Side-chain substitutions in a nanobody designed against an HPt domain

A phenylalanine, flanked by leucine and methionine side chains, marked the largely helical site chosen on the target, an HPt domain-containing protein from Bacteroidota. The binder was a nanobody of 121 residues. All structures described here, and every gain, loss or lack of change in binding, were computed rather than measured.

Target sequence: MLDRVYDLIQLEELSGGDQDFISMMVDTFLEHTPGQLDELIKAQASNDMVTFGAISHKIKPNIDMFGIKKIIQDIRDLEQLGKAGQNNSELQTKLANVEAELIIAFEQLRQR

Starting nanobody sequence: QLQLVESGGGLVQAGGSMRLSCAASGTGDVILLGWHRQAPGKQRELVARISNQKTKYDDSVKGRFTISRDNTKNTVYLQMNSLKVEDTAVYYCAAIIIDPDGGDFEFDAYWGQGTQVTVSS

In silico complex, binder last:
């Protein structure tokens, strides 16, 4: 019963339902976004908050493009916390949420 | 950042022609450009888009509208011929970019402000 954590609504609107284009976008997301998530986690662990804020800013539109709505506010908050240098328990909780949801999204997109 | 500026809209008589332009300025690799329209009280819908030299058109405009792209100016055009009253709408330019600067990929969607096309009978 668990539904998909992502959607392709925006990609279908922009491409007019071109499945070859959408598959290329999915492949590119799966090729690059896991590495972005890994670097975000490493930046938090090393207290590199400048890098953390920069990666949060860059990964946010990728999350939005693939309709991973449950974590959109979390990634916005992570960007703000990172820019403020606040590597605190709130940030760590939101990062764990983002990681968990992205891992699910990656697996679901791979099985598409 | 990318900015999309539409031009070319206005009033035209049914059966007439009009050409819309959308200039994309900024950084990043534009991988999809398209035109969408929204008639009063209706959902926004794709009219035409171009990606990697492939085009796609809504069935209602096939044979009447032509999308083209000038990569040297990063500009997309919509040539609209044999216009009908039902083509009346606000036309929006949209783009998807990939920005490889800084060693990371960023997918981003941009929309223009829209340009009114009114087809009178």

Residues were numbered sequentially along each chain, without an antibody numbering scheme. In the starting model, that phenylalanine, target Phe21, lay against binder Ile31, Leu32, Ser51 and Ile96. Nearby, binder Arg44, Arg49 and Lys54 formed salt bridges with target Glu13, Asp18 and Asp20, respectively. The third of the nanobody's binding loops, CDR3, reached across target His32, Gln36, Lys58 and Asn62. Each trial modified the working design, meaning the best one found up to that point, and was judged against it.

In trial 1, F105S within CDR3 had a neutral influence on predicted binding. Like the phenylalanine, serine touched target His32 and bonded to Asn62 through its backbone, and it also kept a hydrogen bond with target Gln36. Binder Asp104 lost its salt bridge to target Lys58. The aromatic ring appeared dispensable, but the starting sequence remained the working design.

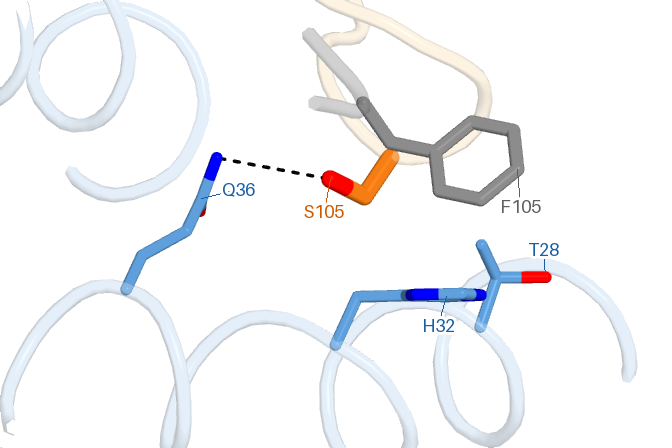
F105S is shown with the old side chain in gray, the new one in orange, and target Thr28, His32 and Gln36 in blue. The close-ups each come from a single predicted structure, whose polar contacts are dashed; the discussion ignores those that don't recur across predictions.

When G103Y was applied in trial 2, computed binding stayed flat. The CDR3 glycine had made no steady contact with the target, and the tyrosine only grazed target Lys58. The added ring thus found little to rest on in this loop, and it was not kept.

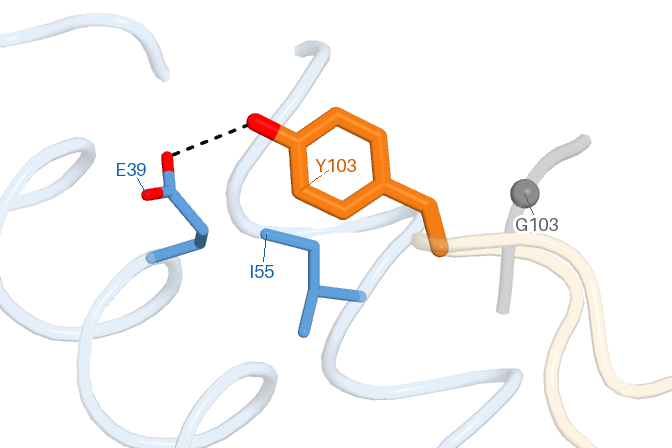
G103Y is shown near target Glu39 and Ile55, with the old binder laid onto the new pose.

For the P100K+F107L variant of trial 3, predicted affinity improved. Binder Pro100 had no lasting contact, whereas the lysine lay against target His32. At binder position 107, leucine kept the contacts with target Met25 and Phe66 and the backbone hydrogen bond to Asn62, gave up Thr28 and Phe29, and reached Met65. Binder Phe105 also settled against target Gln36 and Asn62. Since the substitutions came together, neither could be credited alone, and both entered the working design.

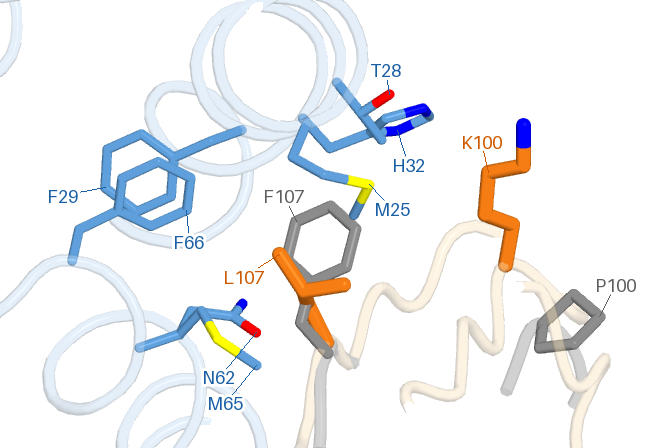
P100K+F107L is shown with target Met25, Thr28, Phe29, His32, Asn62, Met65 and Phe66.

In trial 4, the modelled effect of F105Y on binding was detrimental. The phenylalanine had rested against target Thr28, Phe29, His32, Gln36 and Asn62. Tyrosine lost the packing with Phe29 and Gln36, and binder Lys100 left target His32. The extra hydroxyl may have made the ring too long or too polar for this space, and the variant was set aside.

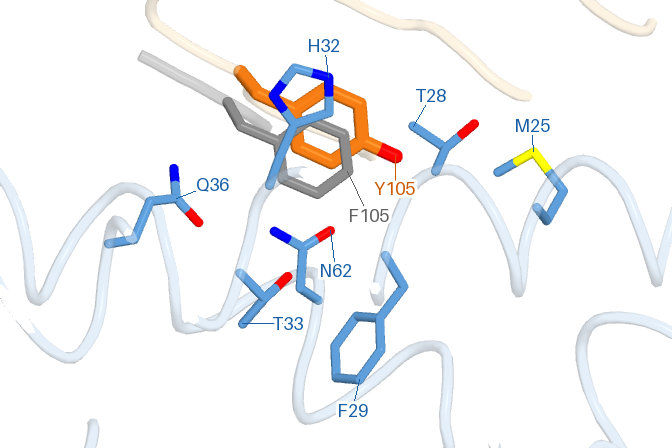
F105Y is shown among target residues including Thr28, Phe29, His32, Gln36 and Asn62.

The binder with D104P, in trial 5, was predicted to underperform the working design. The aspartate had formed a salt bridge with target Lys58, whereas proline could only lean against that lysine and target Ile55. Binder Lys100 again lost target His32. Either the missing charge or a stiffer backbone could have been responsible, and the aspartate was retained.

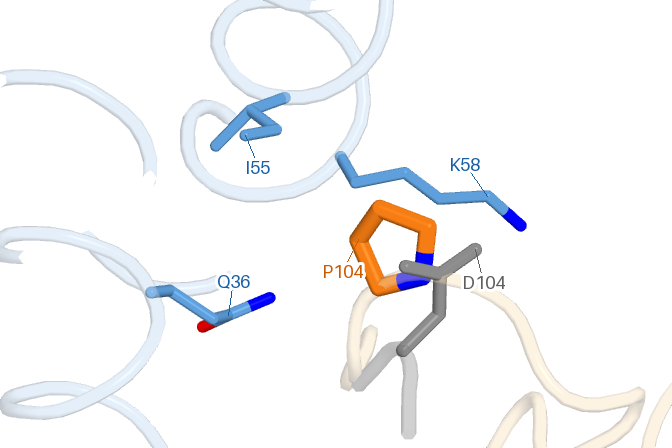
D104P is shown beside target Gln36, Ile55 and Lys58.

In trial 6, F105P had a neutral influence on computed binding. Proline covered only target Thr28 and His32, and the backbone hydrogen bond moved from target Gln36 to Asn62. Binder Lys54, Ile96 and Asp101 gained contacts with target Asp18, Met25 and Lys58, respectively, while binder Lys100 left target His32 and binder Leu107 left target Met65 and Phe66. Gains and losses seemingly cancelled, leaving the working design unchanged.

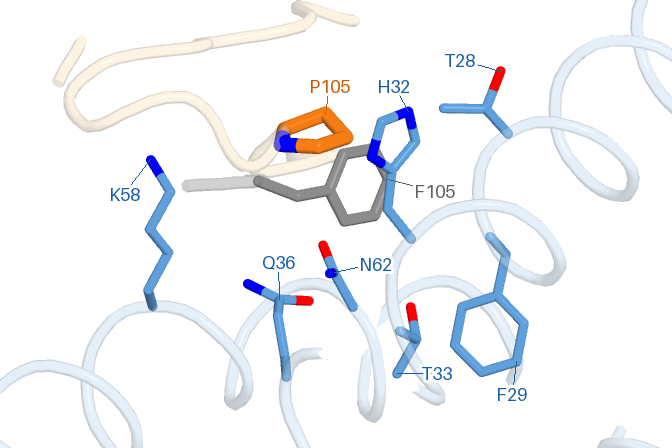
F105P is shown among target residues including Thr28, His32, Gln36, Lys58 and Asn62.

When F105I was applied in trial 7, predicted binding went up. Isoleucine touched target Thr28 and His32, a smaller footprint than that of phenylalanine, but its backbone bonded to both Gln36 and Asn62. Binder Asp101 gained a salt bridge to target Lys58, and binder Ile96 reached target Met25. Binder Leu107 shifted from target Met65 and Phe66 to Phe29, and binder Lys100 left target His32. The compact, branched side chain probably helped to seat the loop backbone, and it was carried forward.

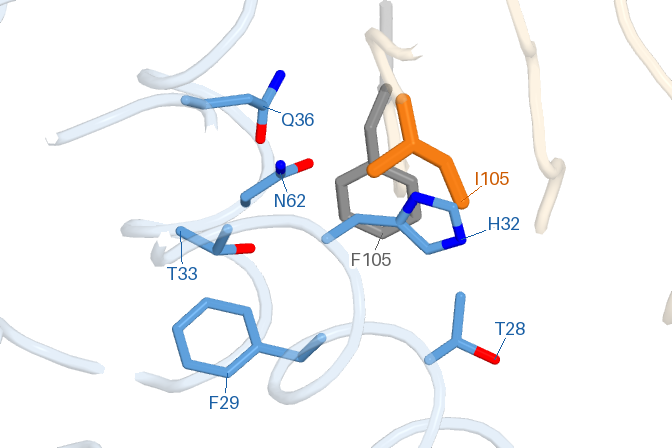
F105I is shown with target Thr28, Phe29, His32, Thr33, Gln36 and Asn62.

For the I98Y variant of trial 8, modelled affinity declined sharply. This CDR3 isoleucine had only brushed target Met24 and Thr28. Tyrosine pressed against Thr28, but binder Leu107 lost its packing with target Phe29 and Asn62. The larger ring may have made room for itself at the expense of the rest of the loop, and it was discarded.

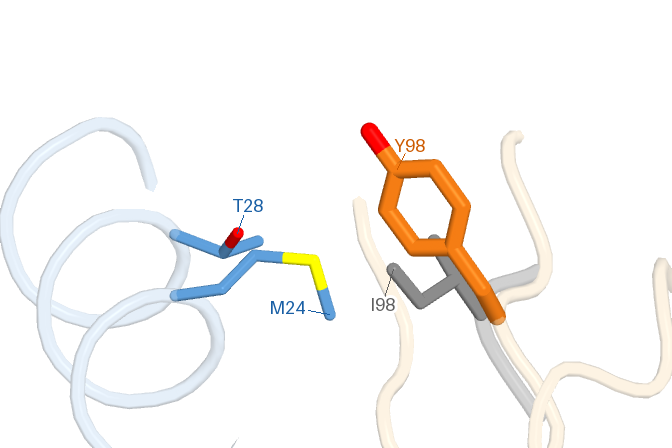
I98Y is shown next to target Met24 and Thr28.

In trial 9, the predicted effect of E106S on binding was favorable. The glutamate had rested on target Pro61 without forming a salt bridge, whereas serine made a hydrogen bond to the backbone of target Lys58. Binder Ile96 gained contact with target Met65, although binder Leu107 lost its packing against target Asn62. A short hydroxyl side chain plausibly suited a close approach to the helix, and E106S joined the working design.

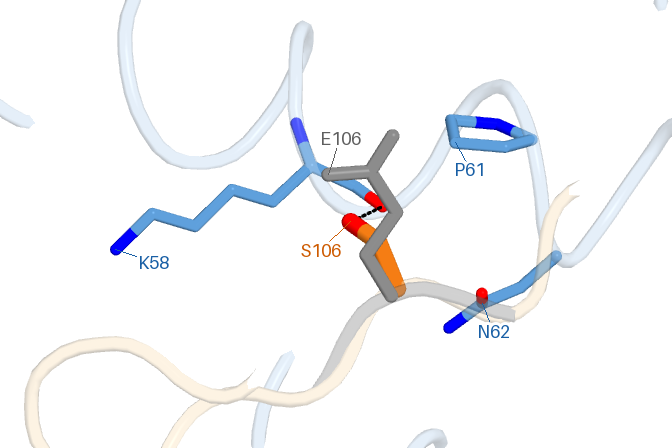
E106S is shown with target Lys58, Pro61 and Asn62.

The binder with G103Y, in trial 10, was computed to outbind the working design. Where glycine had merely grazed target His32, tyrosine lay across target Thr51, Ala54, Ile55 and Lys58 and bonded to Gln36 through its backbone. Binder Asp104 exchanged its salt bridge with target Lys58 for a hydrogen bond with target His32, while binder Asp99 took up that lysine through a salt bridge and a backbone hydrogen bond. The substitution was kept. Its neutral result in trial 2 suggested that the intervening changes had enabled the ring to reach this surface.

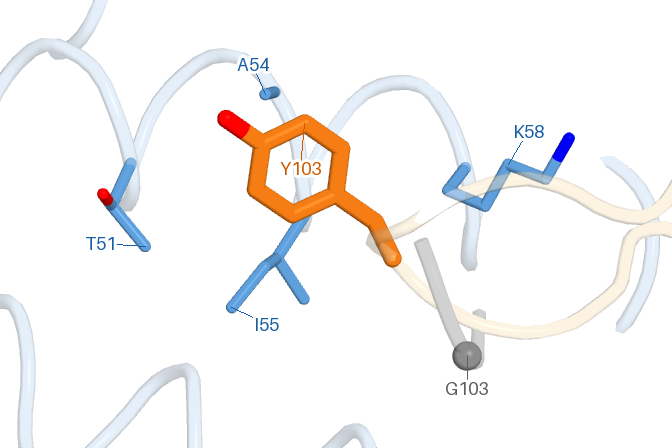
G103Y is shown with target Thr51, Ala54, Ile55 and Lys58, the old binder having been laid onto the new pose.

In trial 11, I96V within CDR3 had a neutral influence on expected binding. Valine, one carbon smaller, retained the hydrophobic contacts with target Leu14, Phe21 and Met25 but no longer reached Met65. That contact apparently mattered little by itself, and the isoleucine stayed.

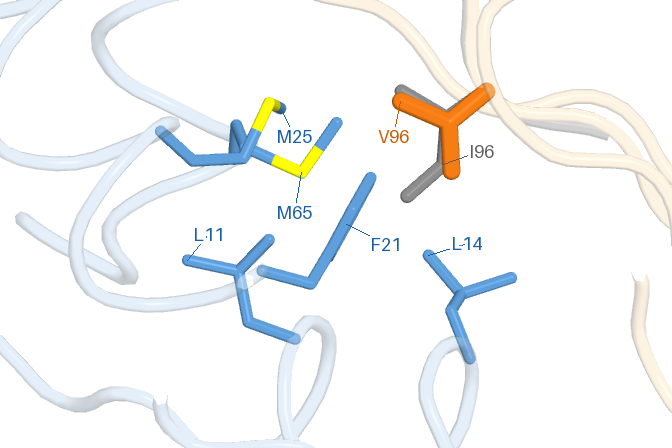
I96V is shown among target Leu11, Leu14, Phe21, Met25 and Met65.

When D104G was applied in trial 12, modelled binding stayed flat. Glycine gave up the aspartate's hydrogen bond to target His32 and only skimmed Gln36 and Lys58. Binder Tyr103 also lost its bond to target Gln36 and its packing with target Lys58. The contacts did not explain why these losses cost so little, and the working design kept its aspartate.

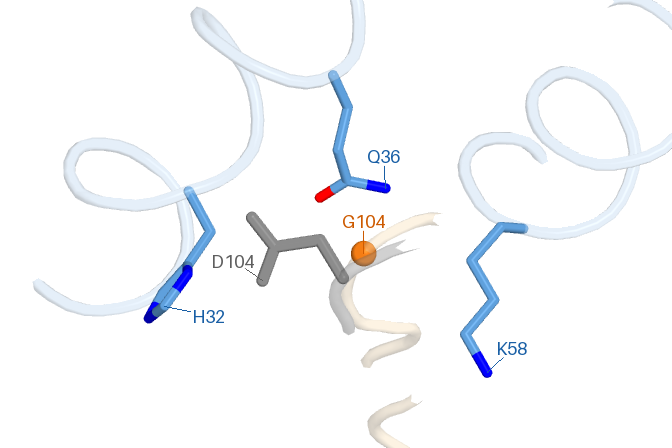
D104G is shown beside target His32, Gln36 and Lys58.

For the K56Y variant of trial 13, predicted affinity declined steeply. This CDR2 lysine had donated a hydrogen bond to the backbone of Gly16, in a loop of the target, which tyrosine scarcely touched. Farther away, binder Asp101 lost its salt bridge to target Lys58, and binder Tyr103 lost contacts with target Gln36 and Ala54. A flexible, positive side chain probably suited this acidic region better than a rigid ring, and the lysine was retained.

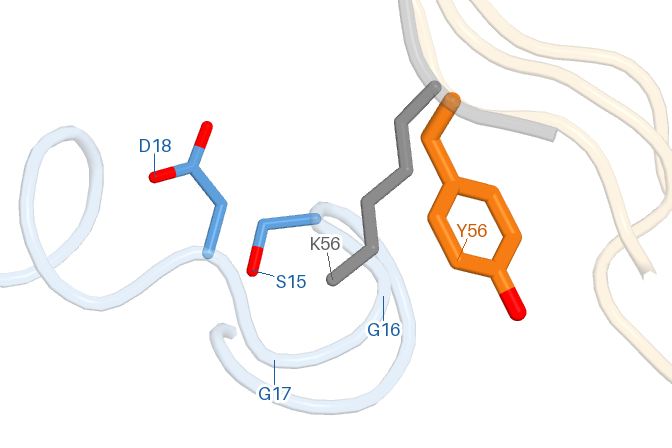
K56Y is shown with target Ser15, Gly16, Gly17 and Asp18.

In trial 14, the computed effect of D29I on binding was neutral. Neither aspartate nor isoleucine made a steady target contact from this CDR1 position, which presumably explained why so different a side chain was tolerated. The substitution was not adopted.

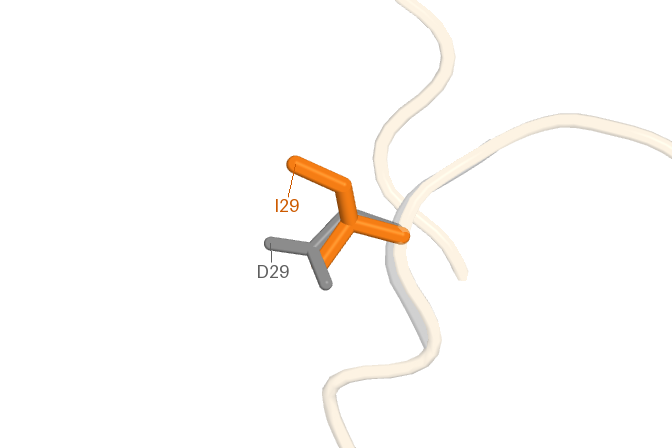
D29I is shown with no target residue close enough to be drawn.

The binder with S106N, in trial 15, was predicted to fall far short of the working design. Asparagine still touched target Lys58 but lost the hydrogen bond to its backbone and the contact with target Pro61. Binder Asp99 lost its backbone bond to the same lysine, binder Lys54 its salt bridge to target Asp18, and binder Ile96 its contact with target Met65. Polarity alone seemed insufficient at this position, and serine remained.

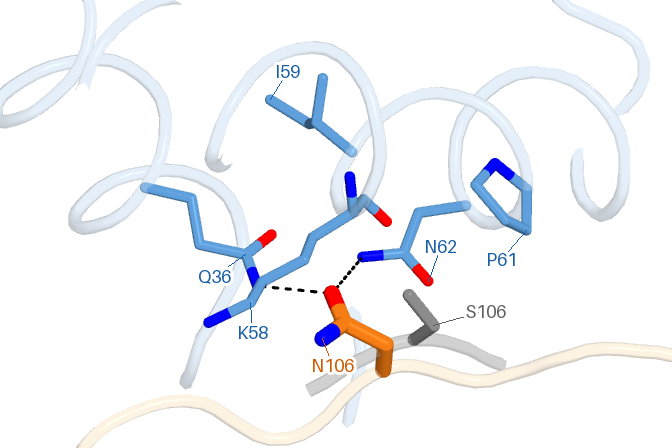
S106N is shown with target Gln36, Lys58, Ile59, Pro61 and Asn62.

In trial 16, I105R strongly disfavored binding in the model. Arginine kept the contact with target His32 and the backbone bond to Gln36, but not the bond to Asn62. Binder Asp104 replaced Asp99 as a partner of target Lys58, and binder Lys54 lost its bridge to target Asp18, although binder Leu107 regained target Phe66. Like tyrosine earlier, a long side chain with a polar end may have unsettled the loop, and the variant was dropped.

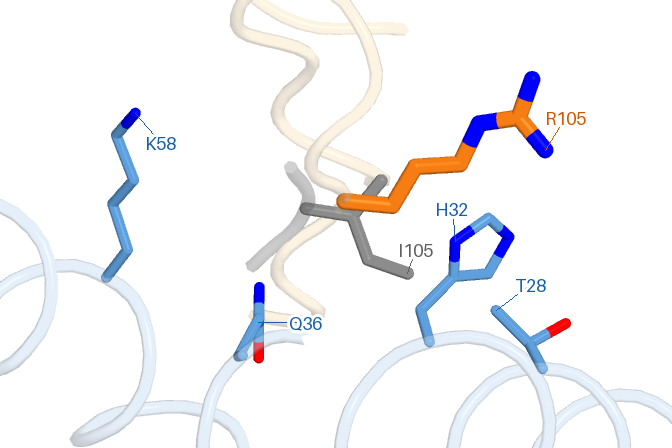
I105R is shown near target Thr28, His32, Gln36 and Lys58.

When S106K was applied in trial 17, predicted binding went down by a large margin. The new lysine touched target Pro61 but made no bond to the backbone of target Lys58, which also lost its bonds with binder Asp99 and its packing with binder Asp101. Charge repulsion may have contributed, but size offered the more general explanation, since glutamate and asparagine had also fared worse than serine. The serine was kept.

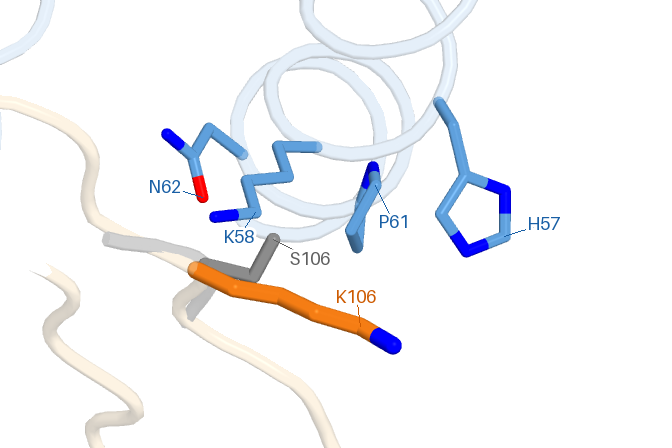
S106K is shown with target His57, Lys58, Pro61 and Asn62.

For the I31L variant of trial 18, computed affinity held steady. Both isomers rested against target Phe21 from CDR1, suggesting that this hydrophobic contact was insensitive to where the side chain branched. The working design was left as it was.

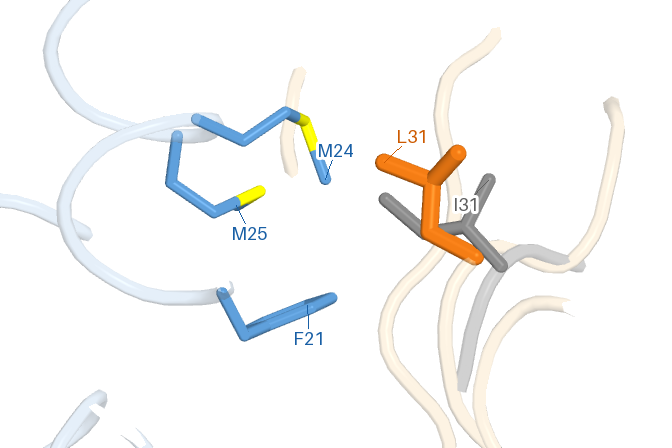
I31L is shown beside target Phe21, Met24 and Met25.

The best design overall was that of trial 10, carrying P100K+G103Y+F105I+E106S+F107L, all within CDR3. It was predicted to bind far better than the starting nanobody, and its interface was modelled with confidence.

Final nanobody sequence: QLQLVESGGGLVQAGGSMRLSCAASGTGDVILLGWHRQAPGKQRELVARISNQKTKYDDSVKGRFTISRDNTKNTVYLQMNSLKVEDTAVYYCAAIIIDKDGYDISLDAYWGQGTQVTVSS

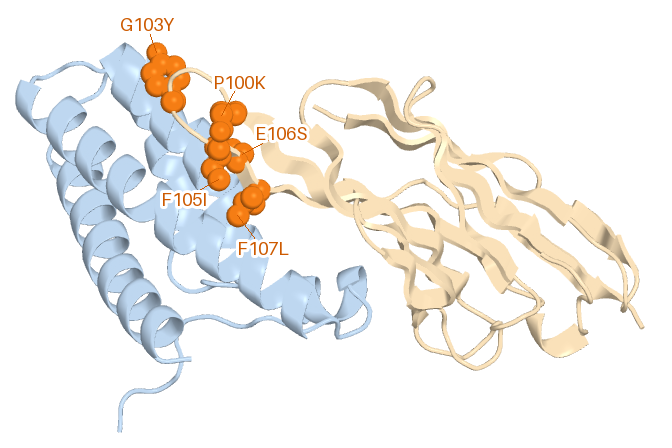
The whole final complex is shown with the target in pale blue, the binder in pale orange, and the side chains that differ from the start as orange spheres.

Taken together, the predictions favored a binder that covered the target's Leu14, Phe21 and Met25 patch with aliphatic side chains, supplied here by positions 31, 32, 96 and 107. Conservative exchanges were tolerated at 31 and 96. The target's acidic stretch from Glu13 to Asp20 was met by binder Arg44, Arg49, Lys54 and Lys56, although only the last of these was tested. Across the site, target Lys58 was paired with binder Asp99 and Asp101.

Within CDR3, the predictions favored a compact, branched hydrophobic residue at 105, with its backbone bonded to target Gln36 and Asn62, and a serine at 106, bonded to the backbone of target Lys58. In that setting they also favored a tyrosine at 103, lying on the target helix from Thr51 to Lys58. They argued against tyrosine or arginine at binder position 105, the larger side chains tried at 106, proline at 104, and tyrosine in place of binder Ile98 or Lys56.